The target was a DUF961 domain-containing protein with the sequence: MELKFVVPDMAETFGKLSYAGEGEILTEGYGRNTTVIGRSYHLYSSKQRADDIEVVVAAEAGEKDFDQDQPLKAVNPHLVAKGYEIENRGFTDYVLYVDDLVKE

The starting binder was a nanobody, numbered sequentially along its chain: EVQLVESGGGLVQAGGSLRLFCAASGFTFSDYNMSWLRQAPGKRREWVALILGGGSTFTADSVKDRFTISRDNAKNTVSLQMNSLKPEDTAIYFCARHSPSGIIFAGRDADYWGQGTQVTVSS

The two are predicted to dock like this:
Amino acid sequence: MELKFVVPDMAETFGKLSYAGEGEILTEGYGRNTTVIGRSYHLYSSKQRADDIEVVVAAEAGEKDFDQDQPLKAVNPHLVAKGYEIENRGFTDYVLYVDDLVKE
Amino acid sequence: EVQLVESGGGLVQAGGSLRLFCAASGFTFSDYNMSWLRQAPGKRREWVALILGGGSTFTADSVKDRFTISRDNAKNTVSLQMNSLKPEDTAIYFCARHSPSGIIFAGRDADYWGQGTQVTVSS
């Protein structure tokens, strides 16, 4: 059985989160049966200050519209491995999925 | 073998319109989700619009209600109708193809891009 996700310690890993900007659409599926599963957003992290982080909010939570630097809380965060290839070499990224982002 | 060729770019005044076209070849076009991306000078390439093989469309909030993506599977083309253009829309616009399966970010996980077509919006 493969690991499906990891639940991170958000405070220890990222500290406080705030809104940094809009991301992009995420889809899943096969051929013509593709569906939209989420939309990503960029957040600032008090502990990961060099770069913003990207989180994917589940599609069922709707589109989010926050002011720049709005403090946010992630609802039910989990990390999922996502594989990809560059020039026939395999790589793995981790994507942070949340059920929702809410004002803190 | 896989080729995507963008056209229709040019110089236009703010408030104007342009229609971009992307000619696709070398693959079974109707099976693939397609995007328009854009890159302004000194900025990261960003996602603009997505059209699924089944016809559903999605657009970035920054161009919502101004840009419309469409496709013609008989002609193997993707189009982007751009209305109410603003100077901040100035960029090179790329047609992009996505893998037919998996979990895909619309702006970064494209497996092929064209060479792009320049759109310049003057004030």
């Amino acid at each position: 059985m493969e690991l499906k996700f990891v639940v991170p310690d958000m405070a220890e890993t990222f500290g406080k989160l705030s809104y940094a900007g809009e991301g992009e659409i995420l889809t899943e599926g096969y051929g013509r049966n593709t569906t939209v599963i989420g939309r990503s957003y960029h957040l600032y992290s008090s502990k990961q200050r060099a770069d913003d982080i990207e989180v994917v909010v589940a599609a069922e939570a709707g589109e989010k519209d926050f002011d720049q630097d709005q403090p946010l809380k992630a609802v039910n965060p989990h990390l999922v491995a996502k594989g990809y290839e560059i020039e026939n070499r395999g790589f793995t990224d981790y994507v942070l999925y949340v059920d929702d982002l809410v004002k803190e | 073998e896989v080729q995507l060729v963008e056209s229709g770019g040019g110089l236009v005044q703010a408030g104007g319109s342009l229609r971009l076209f992307c000619a696709a070849s070398g693959f079974t076009f109707s099976d693939y989700n397609m995007s328009w991306l854009r890159q302004a000078p000194g900025k990261r390439r960003e996602w603009v619009a997505l059209i699924l093989g089944g016809g559903s469309t999605f657009t970035a909030d920054s161009v919502k209600d101004r840009f419309t993506i469409s496709r013609d599977n008989a002609k193997n083309t993707v189009s982007l109708q751009m209305n109410s253009l603003k100077p901040e829309d100035t960029a090179i616009y790329f047609c992009a193809r996505h893998s037919p399966s998996g979990i895909i970010f619309a702006g970064r996980d494209a497996d092929y891009w064209g060479q792009g077509t320049q759109v310049t919006v003057s004030s």

All structures and binding outcomes described here were predicted by computation, and none was measured experimentally.

In step 1, the paired swaps L50D and R108K decreased the binder's predicted affinity. Leu50 in CDR2 had rested against target Ile25, while Arg108 in CDR3 had formed salt bridges with target Glu24 and Glu54. The variant could not be placed reliably on the target. A carboxylate beside a hydrophobic side chain and the shorter reach of lysine were both plausible causes. The starting design remained the template, the best design so far and the basis for the next step.

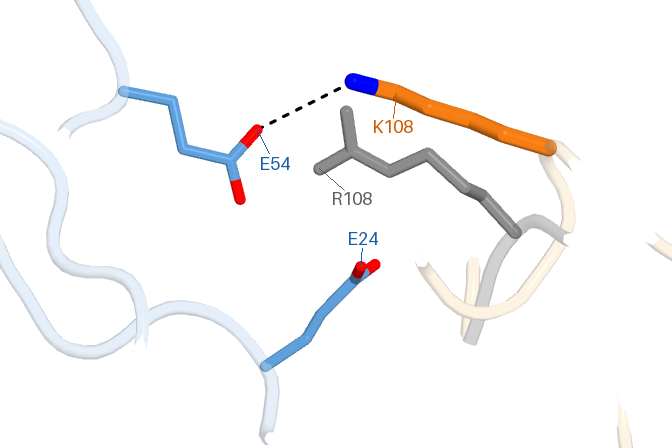
R108K is shown with target Glu24 and Glu54, with the old side chain in gray, the new one in orange and target residues in blue. Throughout, dashed lines are the polar contacts of just the one model drawn; the description keeps to bonds found in a majority of the models.

In step 2, the predicted effect of P100L was stronger binding. Like proline, leucine at this CDR3 position made a backbone hydrogen bond with target Gly31, but it also packed against target Tyr30. The longer nonpolar side chain probably helped by covering part of that aromatic ring. Binder framework residue Ser62 also gained a hydrogen bond to target Glu22. Leu100 was carried into the template.

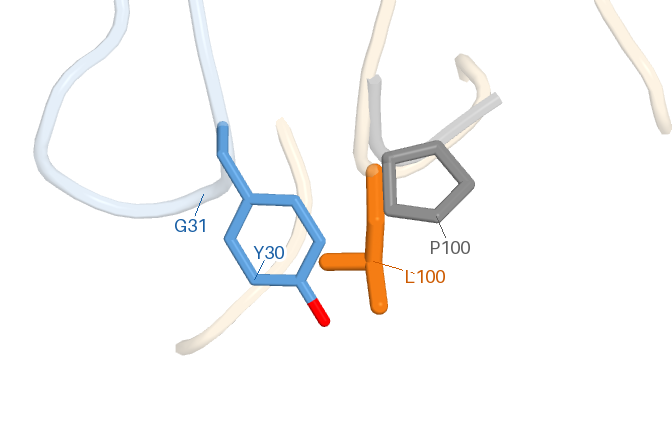
P100L is shown with target Tyr30 and Gly31.

In step 3, N33Q with A106H was predicted to disfavor complex formation strongly. Asn33 in CDR1 had hydrogen-bonded to target Thr34, and Ala106 in CDR3 had lain against target Ile25 while its backbone bonded to Glu24 and Ile25. No dependable complex emerged. Either larger side chain might have crowded these close contacts, and neither was kept.

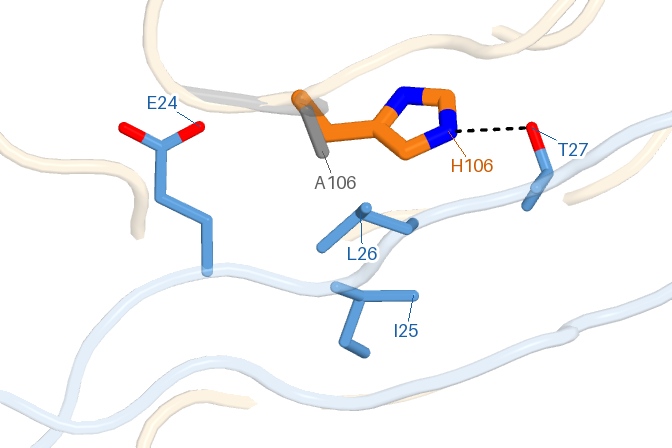
A106H is shown beside target residues Glu24 to Thr27.

When G102L was introduced in step 4, the computed verdict was severe impairment of binding. Gly102 in CDR3 had paired its backbone with that of target Gly29, whereas the variant had no well-defined binding mode. This stretch of the loop may have needed the small size or backbone freedom of glycine, which stayed in the template.

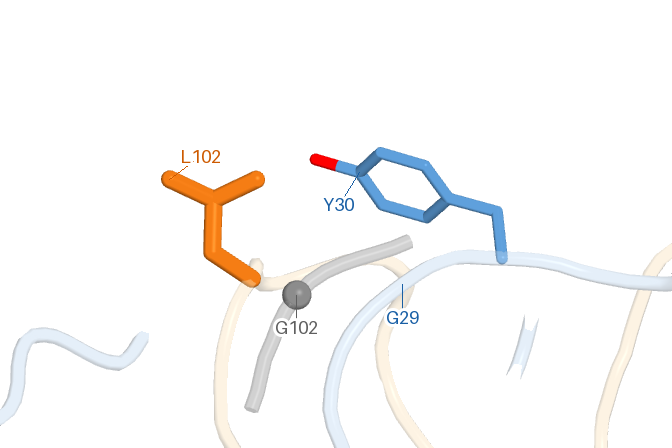
G102L is shown with target Gly29 and Tyr30.

In step 5, the R108H variant appeared in the model to bind far less strongly than the template. Arg108 had formed a salt bridge with target Glu54, and with histidine the binder's position became uncertain. Being shorter and mostly uncharged at neutral pH, histidine was probably a poor partner for this acidic patch. Arginine was retained.

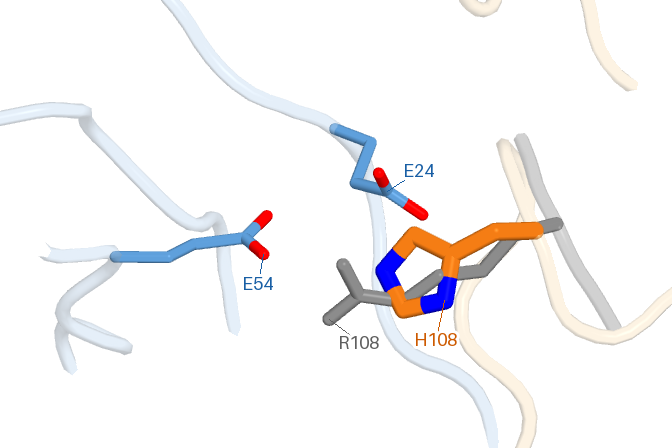
R108H is shown with target Glu24 and Glu54.

In step 6, the S101A swap in CDR3 sharply decreased predicted affinity and was dropped. Ser101 had lain against target Tyr30, and the variant gave no trustworthy arrangement. That contact alone did not explain so large a penalty for removing a hydroxyl group.

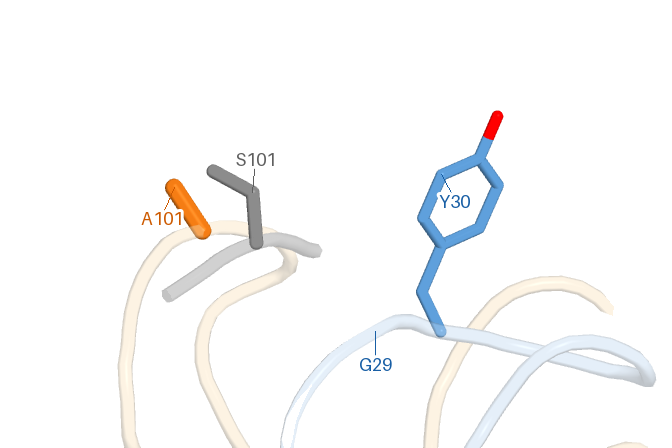
S101A is shown with target Gly29 and Tyr30.

In step 7, the expected effect of N33H with F105N was much weaker binding. Asn33 had bonded to target Thr34, while Phe105 in CDR3 had nestled among target Glu24, Leu26, Val56, Lys82 and Val95. The variant found no convincing fit and was set aside. A small amide seemed ill suited to that largely nonpolar site, although the histidine could also have contributed.

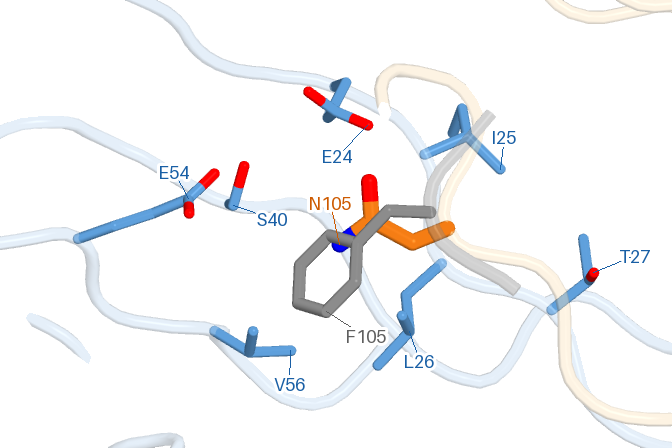
F105N is shown with the variant laid onto the earlier design's pose, near target Glu24, Leu26, Ser40, Glu54 and Val56.

In step 8, D31K was computed to disfavor complex formation heavily and was not kept. Asp31 in CDR1 had only grazed target Gly31, yet the lysine variant could not be positioned with confidence. The contacts offered no explanation for this sensitivity to charge reversal.

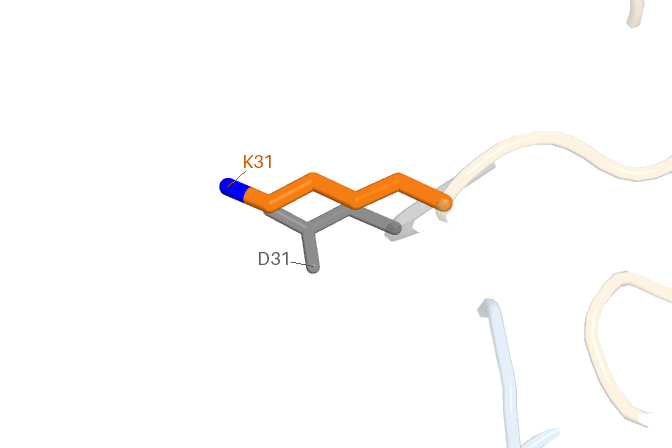
D31K is shown with no target residue close enough to be drawn.

With D31N and D109K introduced in step 9, the predicted verdict was a large impairment. Asp109 in CDR3 had formed a salt bridge with target Lys82, so lysine there would have brought like charges together. This might explain why no reliable complex was obtained, but position 31 had already appeared sensitive and could have shared the blame. Both aspartates stayed.

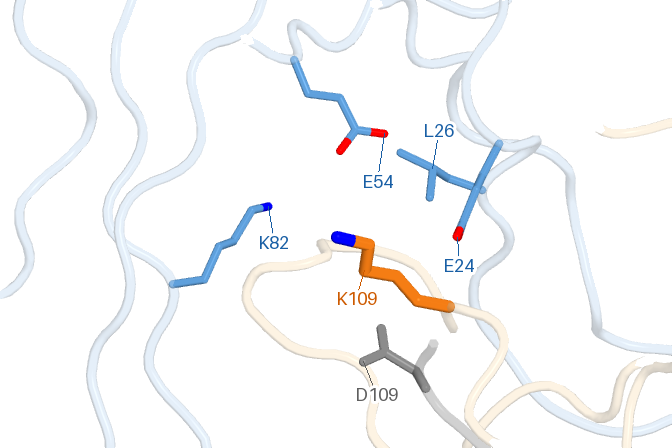
D109K is shown with target Glu24, Leu26, Glu54 and Lys82.

In step 10, the variant carrying F105L and G107R seemed, by prediction, to bind much less strongly than the template. Leucine removed the aromatic ring from the site around target Leu26 and Val95, and arginine added bulk where the backbone of binder Gly107 had bonded to target Glu24. The new contacts could not be established, nor the two effects separated. Neither swap was adopted.

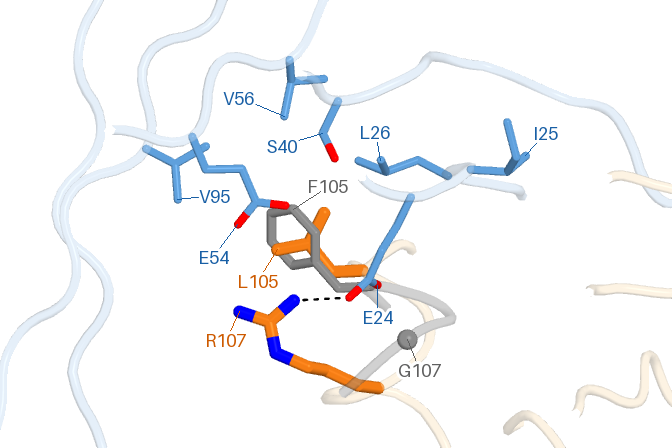
F105L and G107R are shown with target Glu24, Leu26, Glu54, Val56 and Val95.

In step 11, F105I alone greatly decreased the binder's computed affinity. The packing of Phe105 against target Leu26, Val56 and Val95 gave way to an unresolved binding mode. Because isoleucine is also hydrophobic, the site probably required the size or flat shape of the ring as well. The template kept phenylalanine.

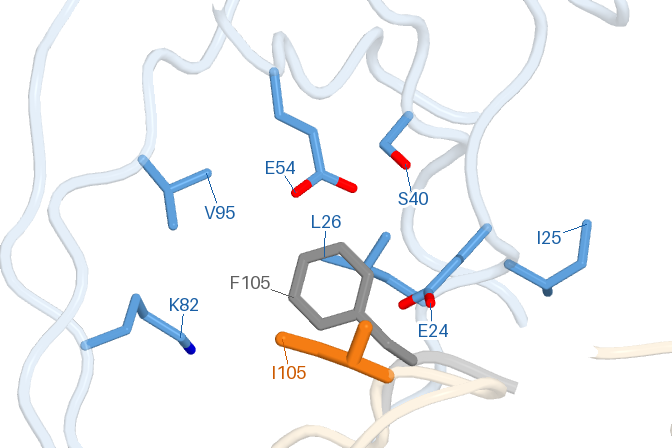
F105I is shown with target Glu24, Leu26, Lys82 and Val95.

In step 12, the modelled effect of I103M was stronger binding. Ile103 in CDR3 had touched target Leu26, Glu28 and Lys82. Methionine kept Leu26 and Lys82, exchanged Glu28 for Ile37, and added a hydrogen bond to Lys82 involving the backbone. Its flexible, unbranched chain apparently reached nonpolar surface that isoleucine had missed. Binder Ile104 also gained a further hydrogen bond to target Thr27, and Met103 joined Leu100 in the template.

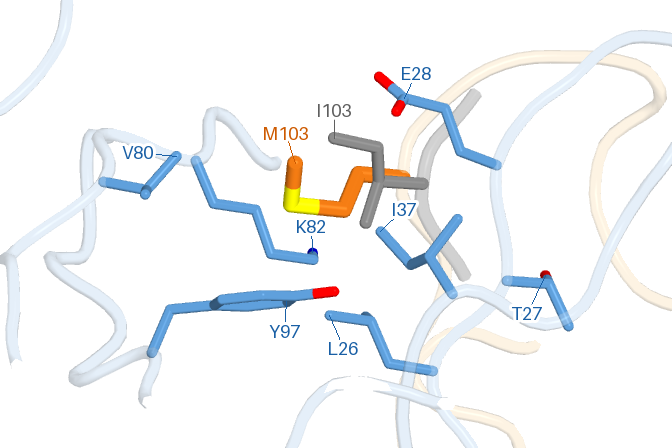
I103M is shown with target Leu26, Glu28, Ile37 and Lys82.

In step 13, I104K was predicted to disfavor complex formation. Lysine preserved this CDR3 position's backbone pairing with target Thr27 but lost the additional bond to that residue. Although binder Met103 gained contact with target Glu28, the backbone bonds from Leu100 to target Gly31 and from Gly102 to target Gly29 disappeared, as did the packing of Ser101 on target Tyr30. The β-branched isoleucine, which was retained, may have held the loop in an extended shape.

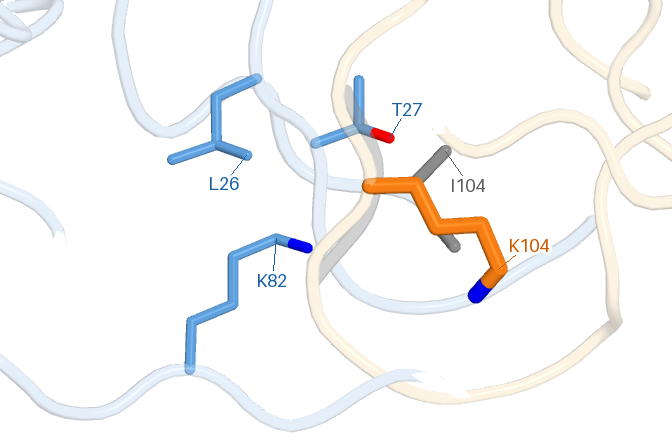
I104K is shown with target Leu26, Thr27 and Lys82.

When F105K was introduced in step 14, binding was predicted to be badly impaired, and the template was left unchanged. No credible complex replaced the one built around the ring of Phe105. Lysine presumably failed to fill the same space, and would have put a positive charge among nonpolar target residues and near target Lys82.

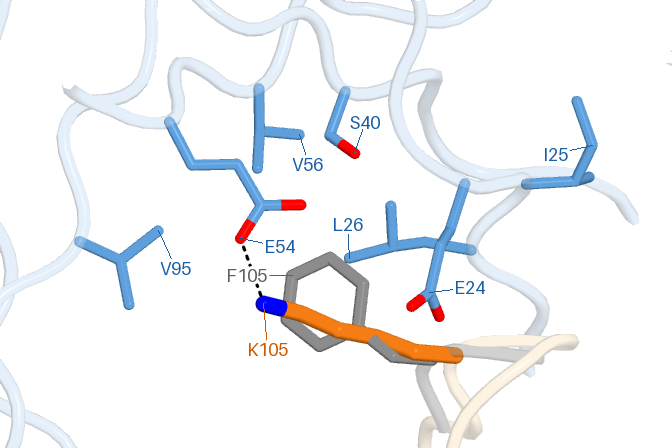
F105K is shown with target Glu24, Leu26, Glu54, Val56 and Val95.

In step 15, the M103H variant appeared in the prediction to bind far less strongly than the template. Histidine still touched target Leu26 and formed hydrogen bonds to Glu28 and Tyr97, but gave up Ile37 and Lys82. Binder Phe105 also lost contact with target Lys82 and Val95, and binder Asp109 lost its salt bridge to Lys82. The new polar bonds seemingly could not offset this disruption, and methionine stayed.

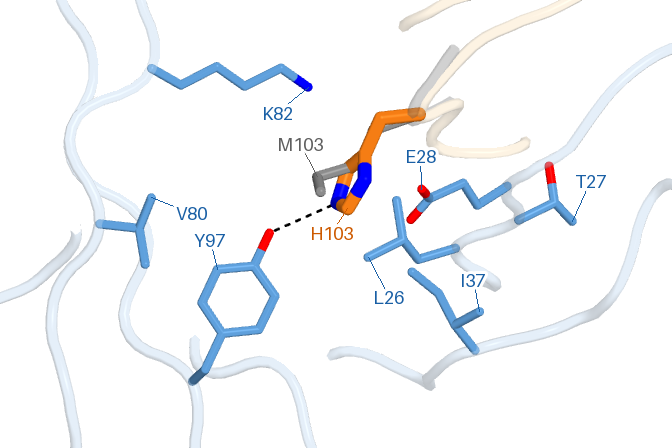
M103H is shown with target Leu26, Glu28, Ile37, Lys82 and Tyr97.

In step 16, M103I together with F105L greatly decreased predicted affinity, and both were discarded. Met103 had reached target Ile37 and had shared target Leu26 and Lys82 with Phe105, whereas the variant's placement was uncertain. Since the otherwise identical template from step 2 had formed a defined complex with Ile103, the loss of the ring was probably the larger problem.

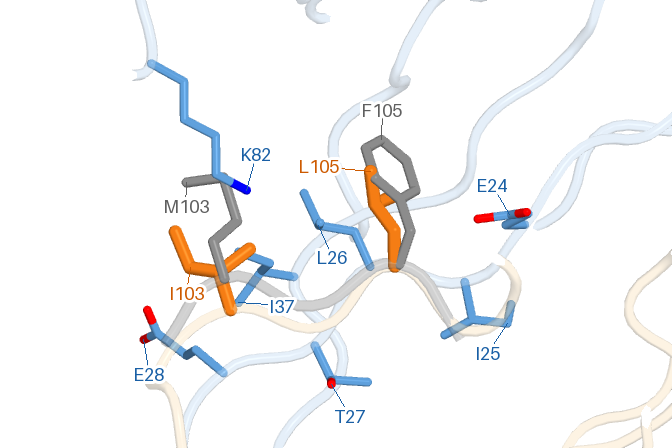
F105L and M103I are shown with target Glu24, Leu26, Glu28, Ile37 and Lys82.

In step 17, the expected effect of S30Y with F58Y was stronger binding, and both entered the template. Ser30 in CDR1 had scarcely reached target Arg32, whereas the binder's new Tyr30 packed against it and hydrogen-bonded to it. In CDR2, Tyr58 lay on target Ile25 and Val36 just as phenylalanine had. Tyrosine suits arginine by offering both a flat ring and a polar group, so the new contacts suggested a role for position 30, but neither swap was tested alone.

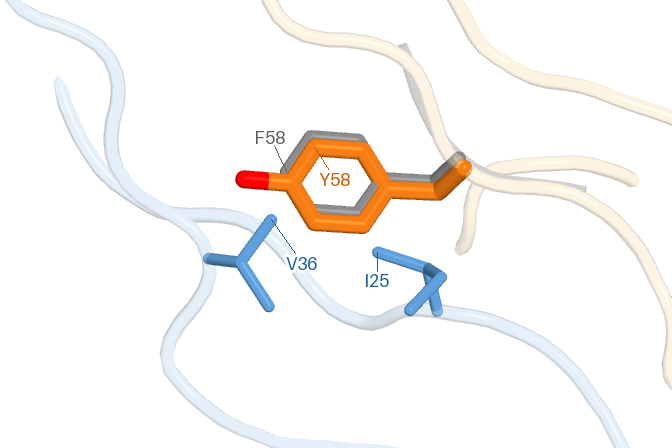
F58Y is shown with target Ile25 and Val36.

The best design overall carried S30Y, F58Y, P100L and I103M. It had a confidently modelled interface and was predicted to bind far better than the starting nanobody. Its sequence was: EVQLVESGGGLVQAGGSLRLFCAASGFTFYDYNMSWLRQAPGKRREWVALILGGGSTYTADSVKDRFTISRDNAKNTVSLQMNSLKPEDTAIYFCARHSLSGMIFAGRDADYWGQGTQVTVSS

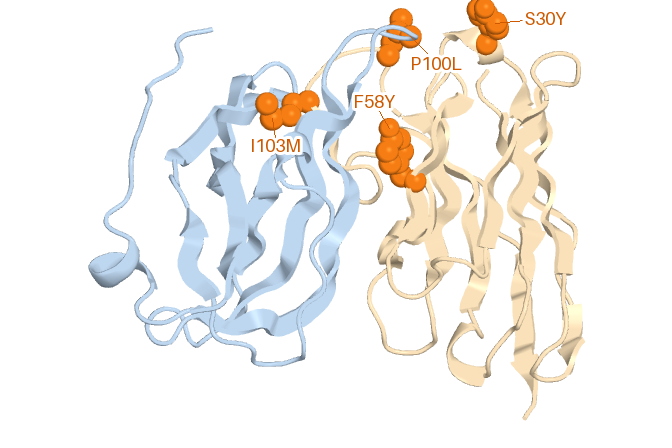
The whole final complex is shown with the target in pale blue, the binder in pale orange and the side chains that differ from the start as orange spheres.

Taken together, the predictions favored a binder whose CDR3 ran along target residues Glu24 to Gly31, pairing backbone with backbone through positions 100, 102, 104 and 106. Its central side chain was Phe105, set against target Leu26, Val56 and Val95. Around it, the preferred residues were nonpolar Leu100 against target Tyr30, flexible Met103 reaching target Ile37, and isoleucine at 104. Complementary charges completed the loop, with Arg108 facing target Glu24 and Glu54 and Asp109 facing target Lys82. Outside CDR3, the favored design covered target Ile25 with Trp47, Leu50 and Tyr58, and met target Arg32 and Thr34 with its own Tyr30 and Asn33.

The predictions argued against replacing the ring at binder position 105 with an aliphatic or charged side chain, enlarging Gly102, trimming Ser101, and placing histidine at 103 or 108 or lysine at 31 or 104. Larger residues at 33, 106 and 107, an acid at 50 and a reversed charge at 109 also looked best avoided, although that evidence came only from paired swaps.